The target was a DUF1798 family protein from Bacillales: MLDKIYMETLTVQLLQFTEKADKIYESVREEGKERDFYREVKPFVDEVDAVLKLWTPNMREWMKAEEFTHLFPQQIEQTANNLADVVVQAFFPKTSYKRFKSHIQSVRFILQNVLTEIQHKL

The starting design was an 82-residue minibinder: SLEEEQVPLNEGEAERLRATLAEFKRQADEAAKDLNPGLGEFYNLALAFIAQGKKATTRGQANEVVADFKMFAERMKRSAAQ

Backbone model:
């Protein structure tokens, strides 16, 4: 039996990572200083990847078993991939600001929708 | 296994690691010639991996550096292409 509270917890964690990545991006861009890769970048990226490895397959299986009204399975996969990319990009902000913010907003939007649907199913 | 990860690099493995790090440097040098704005950041990342790779003395350390380089390089190149 799927643990819906566990899935809610993981989804909240991914939202927190999304907001942290956004704050990292602004901080690195303002300071103009590279962050230490092995002390800061890798630990954060590994932490996000670990939660995504739990969340993504469980969401995939859950959506096969129950209807989600405003979500499609492909959005889950795309959001997971986008979050994995943006948490790395957050530390290297000399690429497109508009593109980064658009990706953050897209990830946030889908994760908020996922959280709302999970909470209706509790 | 965790025991395999602690095995010290033998001479052949160390030579292969050095060849891999040289290839990372070549990729970074080629990317540095590109006018794409994101590839300058890729160059700096590659230098960090090369420096970490030169410190590797065990199979686990070598495998981690190589895997990390491939993963981060792919994510950075994908970002630059967008």
């Amino acid at each position: 039996m799927l643990d819906k509270i566990y899935m809610e917890t993981l989804t909240v964690q991914l939202l927190q990572f999304t907001e942290k990545a956004d704050k990292i991006y602004e901080s690195v861009r303002e300071e103009g200083k590279e962050r230490d890769f092995y002390r800061e970048v890798k630990p954060f990226v590994d932490e996000v990847d670990a939660v995504l490895k739990l969340w993504t397959p469980n969401m995939r299986e859950w959506m096969k078993a129950e209807e989600f009204t405003h979500l499609f399975p492909q959005q889950i996969e795309q959001t997971a991939n986008n979050l994995a990319d943006v948490v790395v990009q957050a530390f290297f902000p000399k690429t497109s600001y508009k593109r980064f913010k658009s990706h953050i907003q897209s990830v946030r939007f889908i994760l908020q929708n996922v959280l709302t649907e999970i909470q209706h199913k509790l | 296994s965790l025991e395999e990860e602690q095995v010290p690099l033998n001479e052949g493995e160390a030579e292969r690691l050095r060849a891999t790090l040289a290839e990372f440097k070549r990729q970074a040098d080629e990317a540095a010639k590109d006018l794409n704005p994101g590839l300058g950041e890729f160059y700096n990342l590659a230098l960090a991996f090369i420096a970490q790779g030169k410190k590797a003395t065990t199979r686990g350390q070598a495998n981690e550096v190589v895997a990390d380089f491939k993963m981060f390089a792919e994510r950075m190149k994908r970002s630059a292409a967008q």

The site centred on a hydrophobic patch formed by target F37, Y38, V88 and F92, bordered by charged residues including E34, K42, D49, D85 and R99. The binder faced it with helices 3 and 4. All structures and binding outcomes described here were computed, not measured. Each step mutated the incumbent, the best design so far, and residues below are the binder's unless assigned to the target.

The first step combined L2->F, away from the interface, with F49->I in helix 3, where phenylalanine had rested on target F37. The variant won on predicted affinity and became the incumbent. I49 still met target F37 and may have fitted it better, although the mutations were not separated here.

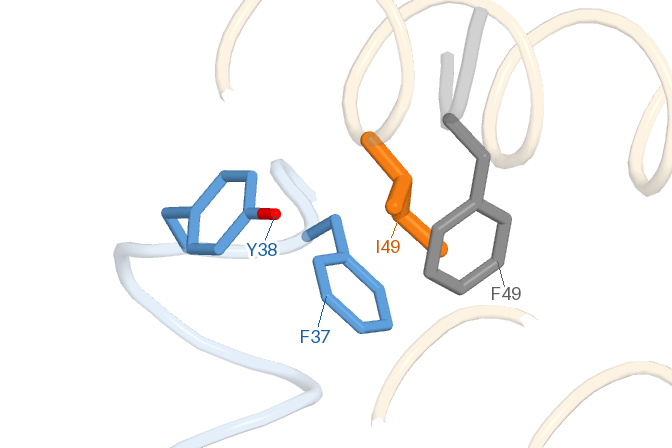
F49->I beside target F37 and Y38, with the old side chain gray, the new one orange and target residues blue. Only one of the repeated predictions is pictured each time, with dashes for its possible hydrogen bonds; some don't hold up in repeat predictions, and the text doesn't count them.

Next came G38->D, at a loop glycine that grazed target K94, and G40->Y, at a helix 3 position without a steady contact. In the predictions, the mutant looked like a large step backward. D38 only brushed target T95 and Y40 found no partner, so the contacts left the loss unexplained.

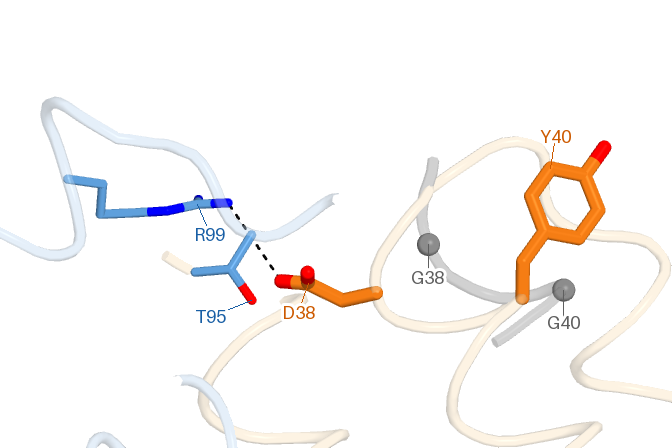
G38->D and G40->Y near target T95 and R99, with the old binder laid onto the new pose.

Q52->L, D68->E and Q82->D altered residues that had, respectively, leaned on target Y38, formed a salt bridge with target K42 and hydrogen-bonded through the backbone to target R99. Predicted affinity moved sharply downward. No reliable pose emerged, and no single mutation could be blamed.

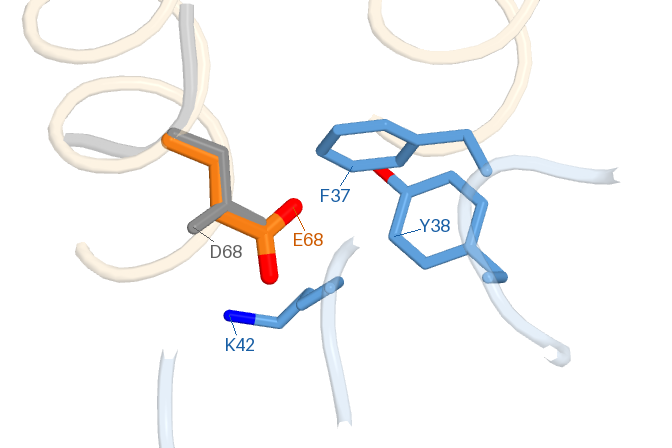
D68->E with target F37, Y38 and K42, the variant superposed on the earlier pose.

The fourth step joined G38->D, again beside target K94, to E41->G and F72->I. E41 in helix 3 had lain against target F92 and P93, and F72 in helix 4 against target F37, V41 and V88. Predicted binding was greatly improved, and all three were carried forward. D38 now touched target T95, hydrogen-bonded to the backbone of target S96 and formed a salt bridge with target R99. G41 made only glancing contact, while I72 retained target F37 and V88. L39 reached target Q89, and F42 target V88 and Q89. The smaller side chains may have let the loop and helix 3 settle closer, which would explain why D38 engaged here but not earlier.

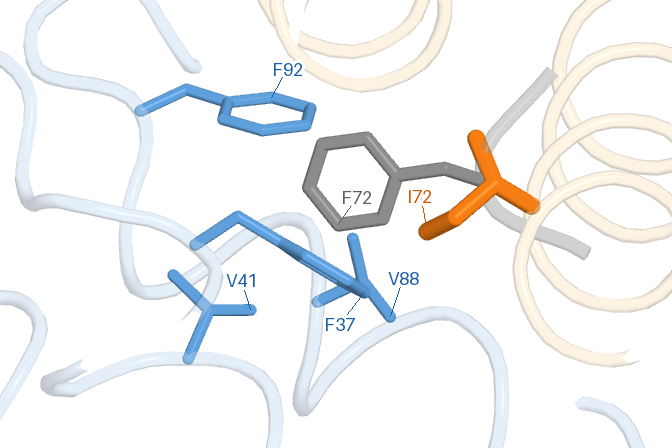
F72->I among target F37, V41, V88 and F92.

The reversion F2->L, outside the interface, accompanied A48->Q in helix 3, where alanine had skimmed target Y38. Computed binding stayed about level, and the incumbent was retained. Q48 lay against target F37 and hydrogen-bonded to its backbone, a gain perhaps offset by the cost of stripping water from the amide.

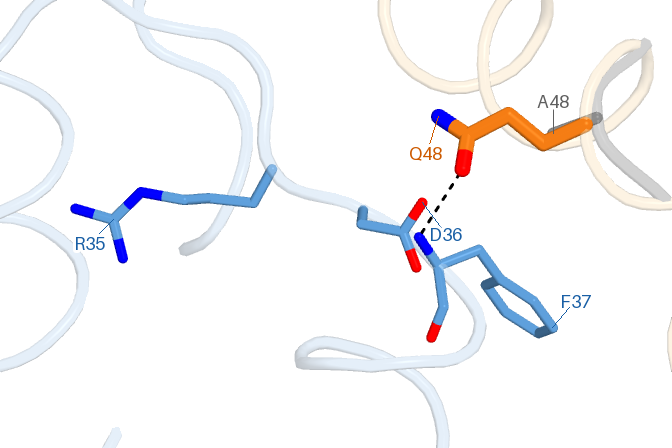
A48->Q beside target R35, D36 and F37.

G41->Y, I49->F and R75->K followed. G41 had sat near target E34 and F92, I49 had touched target F37, and R75 had bonded to target D49 and the backbone of target A84. Against the incumbent, the variant lost heavily on predicted affinity. It could not be placed with confidence. Tyrosine may have crowded the target loop, or lysine may have lacked arginine's hydrogen-bonding reach.

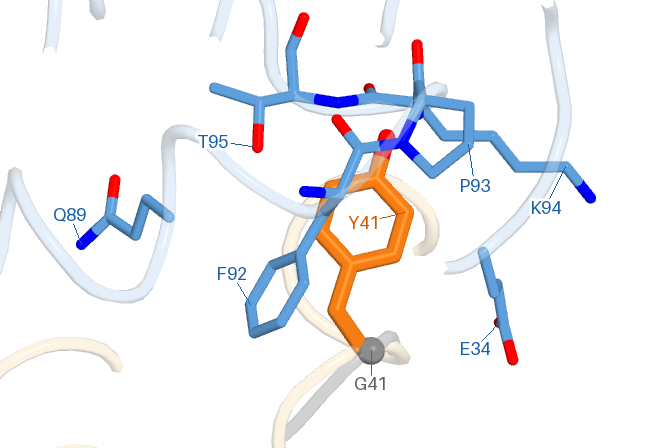
G41->Y near target E34, Q89 and F92 to T95, the variant superposed on the earlier pose.

In helix 4, I72->L changed a residue lying on target F37 and V88, and E74->K one with no lasting contact. The mutant looked like a setback in the modelling. L72 only grazed target V88 and F92, suggesting that isoleucine's branching suited this surface better, though the charge reversal may have contributed.

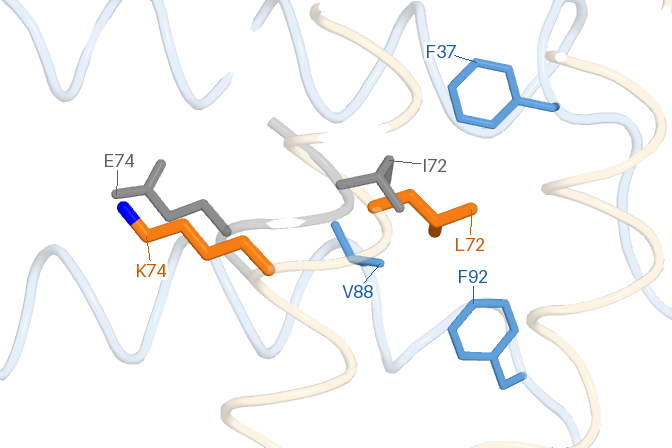
I72->L and E74->K with target F37, V88 and F92.

F42->Y added a hydroxyl to a helix 3 ring that covered target V88, Q89 and F92, while V66->I lay off the interface. Predicted affinity hardly moved, and neither mutation was kept. Y42 preserved the packing and hydrogen-bonded to target Q89, so the ring probably mattered more than the hydroxyl.

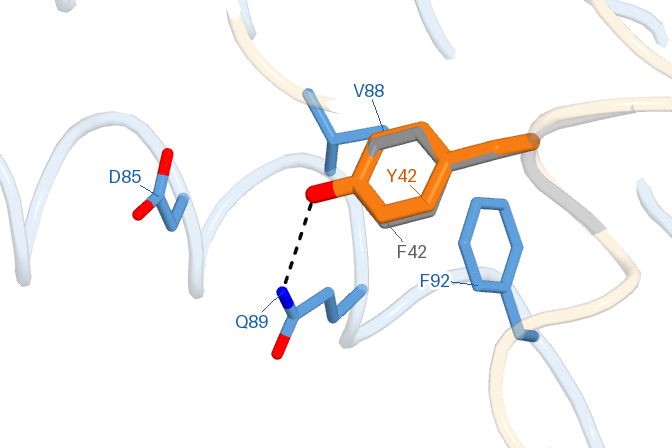
F42->Y against target D85, V88, Q89 and F92.

The ninth step altered loops through N36->A and T58->I. N36 had lightly touched target R99, whereas T58 had no steady partner. Modelled binding was severely impaired. No dependable pose was obtained, and the sparse original contacts did not explain the result. Either polar residue may have supported the binder's own fold.

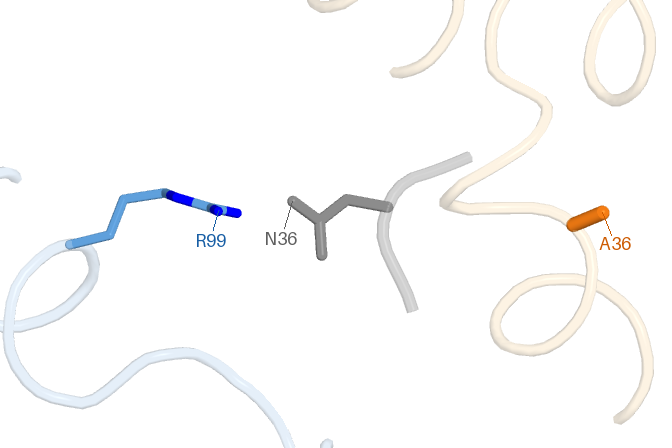
N36->A near target R99, the variant superposed on the earlier pose.

I49->L, at a contact with target F37, was paired with A81->S, at a non-contacting position late in helix 4. Predicted binding dropped steeply. L49 reached target Y38 as well as F37, but D38 lost its bond to target S96, L39 left target Q89 and F42 left target V88. Leucine's shape may have unsettled packing further along the interface.

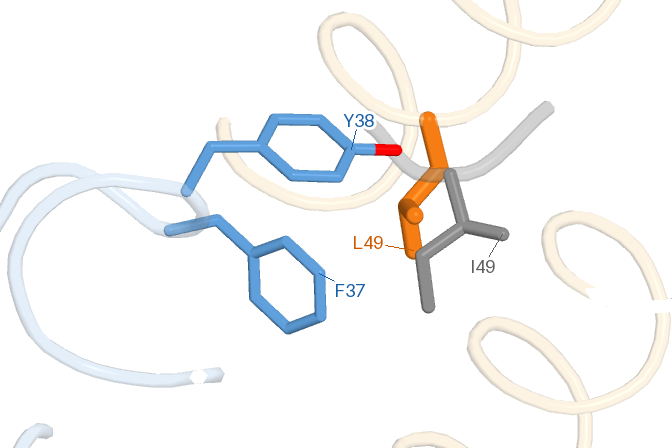
I49->L beside target F37 and Y38.

L45->R and I49->P replaced helix 3 residues that shared target F37, with L45 also meeting target F92. The variant lost to the incumbent by a wide margin in computed affinity. R45 formed a salt bridge with target E34, but P49 made no stable contact, the pose shifted and D38 parted from target S96 and R99. A charge probably suited the aromatic patch poorly, and proline may have distorted the helix.

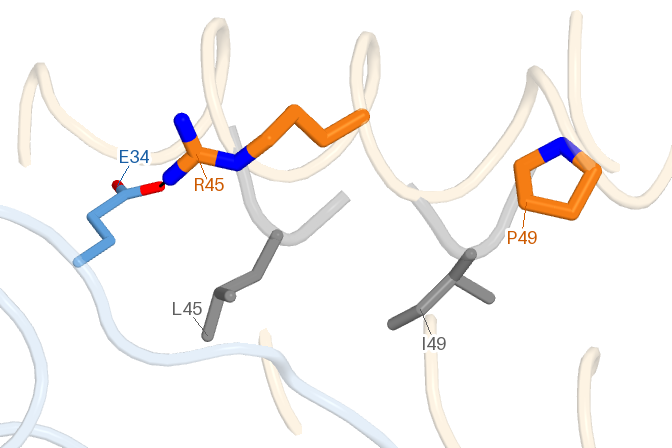
L45->R and I49->P with target E34, the old binder laid onto the new pose.

L39->M changed the loop residue resting on target Q89, and A48->L enlarged the alanine near target Y38. This mutant looked like a major regression in the predictions. M39 added target T95 and L48 covered target F37 and Y38, while N44 lost its hydrogen bond to target E34. These changes did not clearly account for so large a loss.

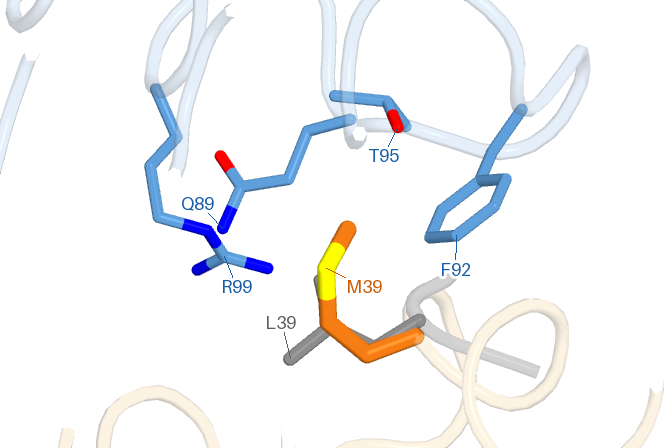
L39->M among target Q89, F92, T95 and R99.

A48->W, at the same alanine, came with D68->E, where aspartate had touched target F37 and paired with target K42, close to target D46. Expected affinity moved far downward. No trustworthy pose showed whether tryptophan's bulk or the longer acid was responsible.

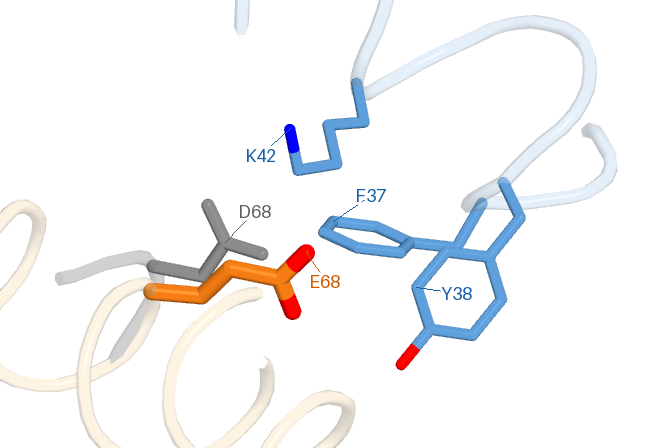
D68->E beside target F37, Y38 and K42.

Q52->I, D68->E and Q82->R then revisited the contacts with target Y38 and K42, along with a terminal residue that brushed target N82, D85 and H103. Predicted binding was strongly impaired, and the pose was again uncertain. Every variant carrying E68 had fared badly, hinting that the salt bridge depended on side-chain length, although this mutation was never tested alone.

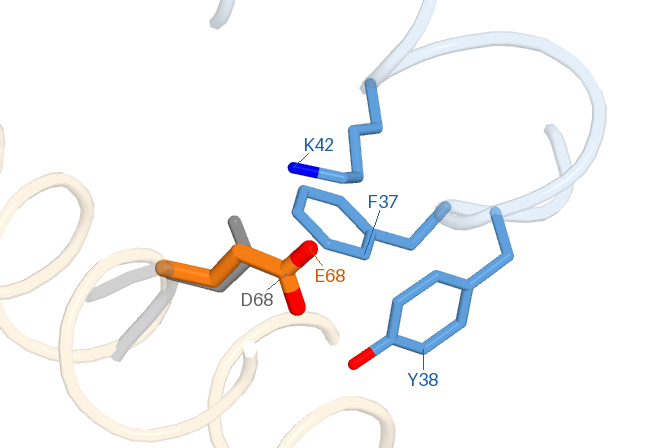
D68->E with target F37, Y38 and K42, the variant laid onto the earlier pose.

D38->S and R75->T replaced the salt-bridge partners of target R99 and D49, respectively. Computed binding fell sharply. S38 merely skimmed target K94, and T75 lay on target V88, Q89 and F92, while L39 and F42 lost packing there. Short neutral side chains apparently could not stand in for the charged pairs.

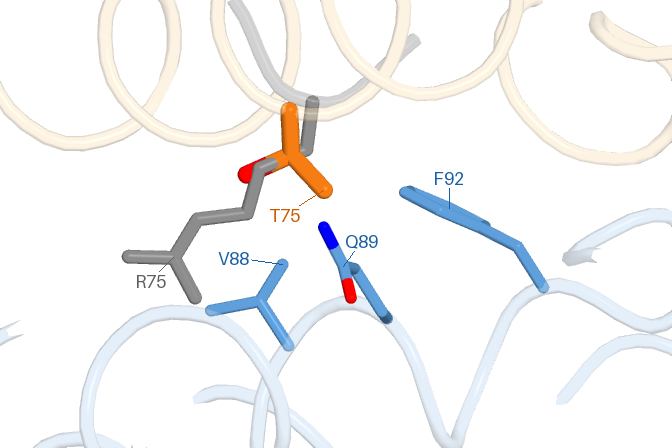
R75->T with target V88, Q89 and F92, the old binder laid onto the new pose.

F42->L and L45->V shrank helix 3 residues that together spanned target F37, V88, Q89 and F92. The variant fell far behind the incumbent on predicted affinity. V45 kept its partners, but L42 held only target F92, and N44 lost its bond to target E34. The smaller pair probably left the patch underfilled.

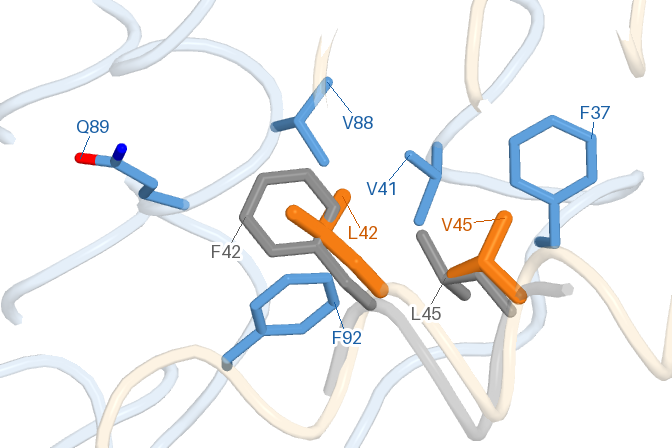
F42->L and L45->V against target F37, V41, V88, Q89 and F92.

D38->L, L45->F and I72->M changed the aspartate engaged with target T95, S96 and R99, and two residues lying on target F37. The mutant looked like a step backward in predicted binding. L38 rested on target F92 and T95, F45 added target V41, and M72 kept target F37 and V88. The extra hydrophobic contact seemingly did not repay the loss of the aspartate's bonds and of L39 and F42 packing around target Q89.

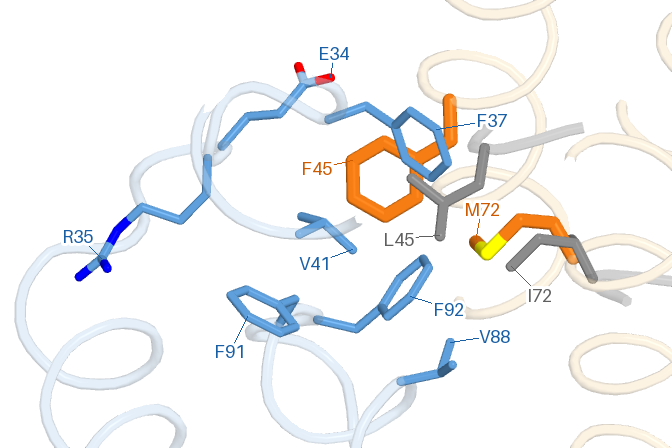
L45->F and I72->M with target residues including F37, V41, V88 and F92.

The best design overall came from the fourth step, carried L2->F, G38->D, E41->G, F49->I and F72->I, and ranked far above the start in predicted binding, with a confidently modelled interface: SFEEEQVPLNEGEAERLRATLAEFKRQADEAAKDLNPDLGGFYNLALAIIAQGKKATTRGQANEVVADFKMIAERMKRSAAQ

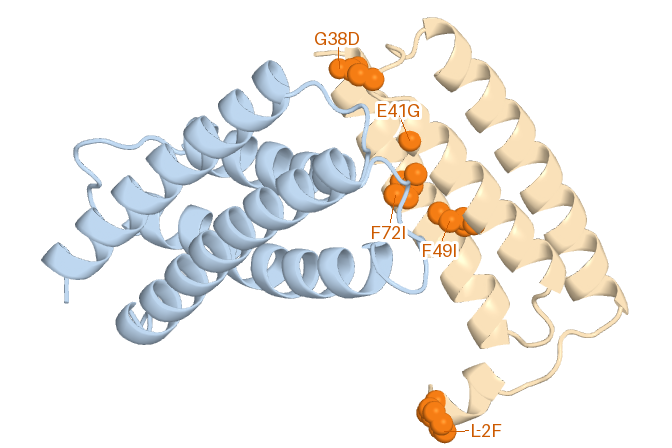
The final complex, with the target pale blue, the binder pale orange and side chains differing from the start as orange spheres.

Against this target, the predictions favored a closely fitted hydrophobic centre over target F37, V88 and F92: phenylalanine or tyrosine at binder position 42, leucine at 45, and isoleucine at 49 and 72, with glycine at 41. Around it they favored complementary charges, with D38 facing target R99, E64 and D68 facing target K42, R75 facing target D49 and R78 facing target D85. L39 and S79 at target Q89, N44 at target E34 and Q52 at target Y38 filled out the rim. Although the evidence came from combined mutations, the predictions disfavored charge or proline in the centre, smaller residues at 42 and 45, leucine in place of either isoleucine, glutamate at 68, and loss of the charges at 38 and 75. Added local contact brought no predicted benefit when it cost hydrogen bonds elsewhere along the interface.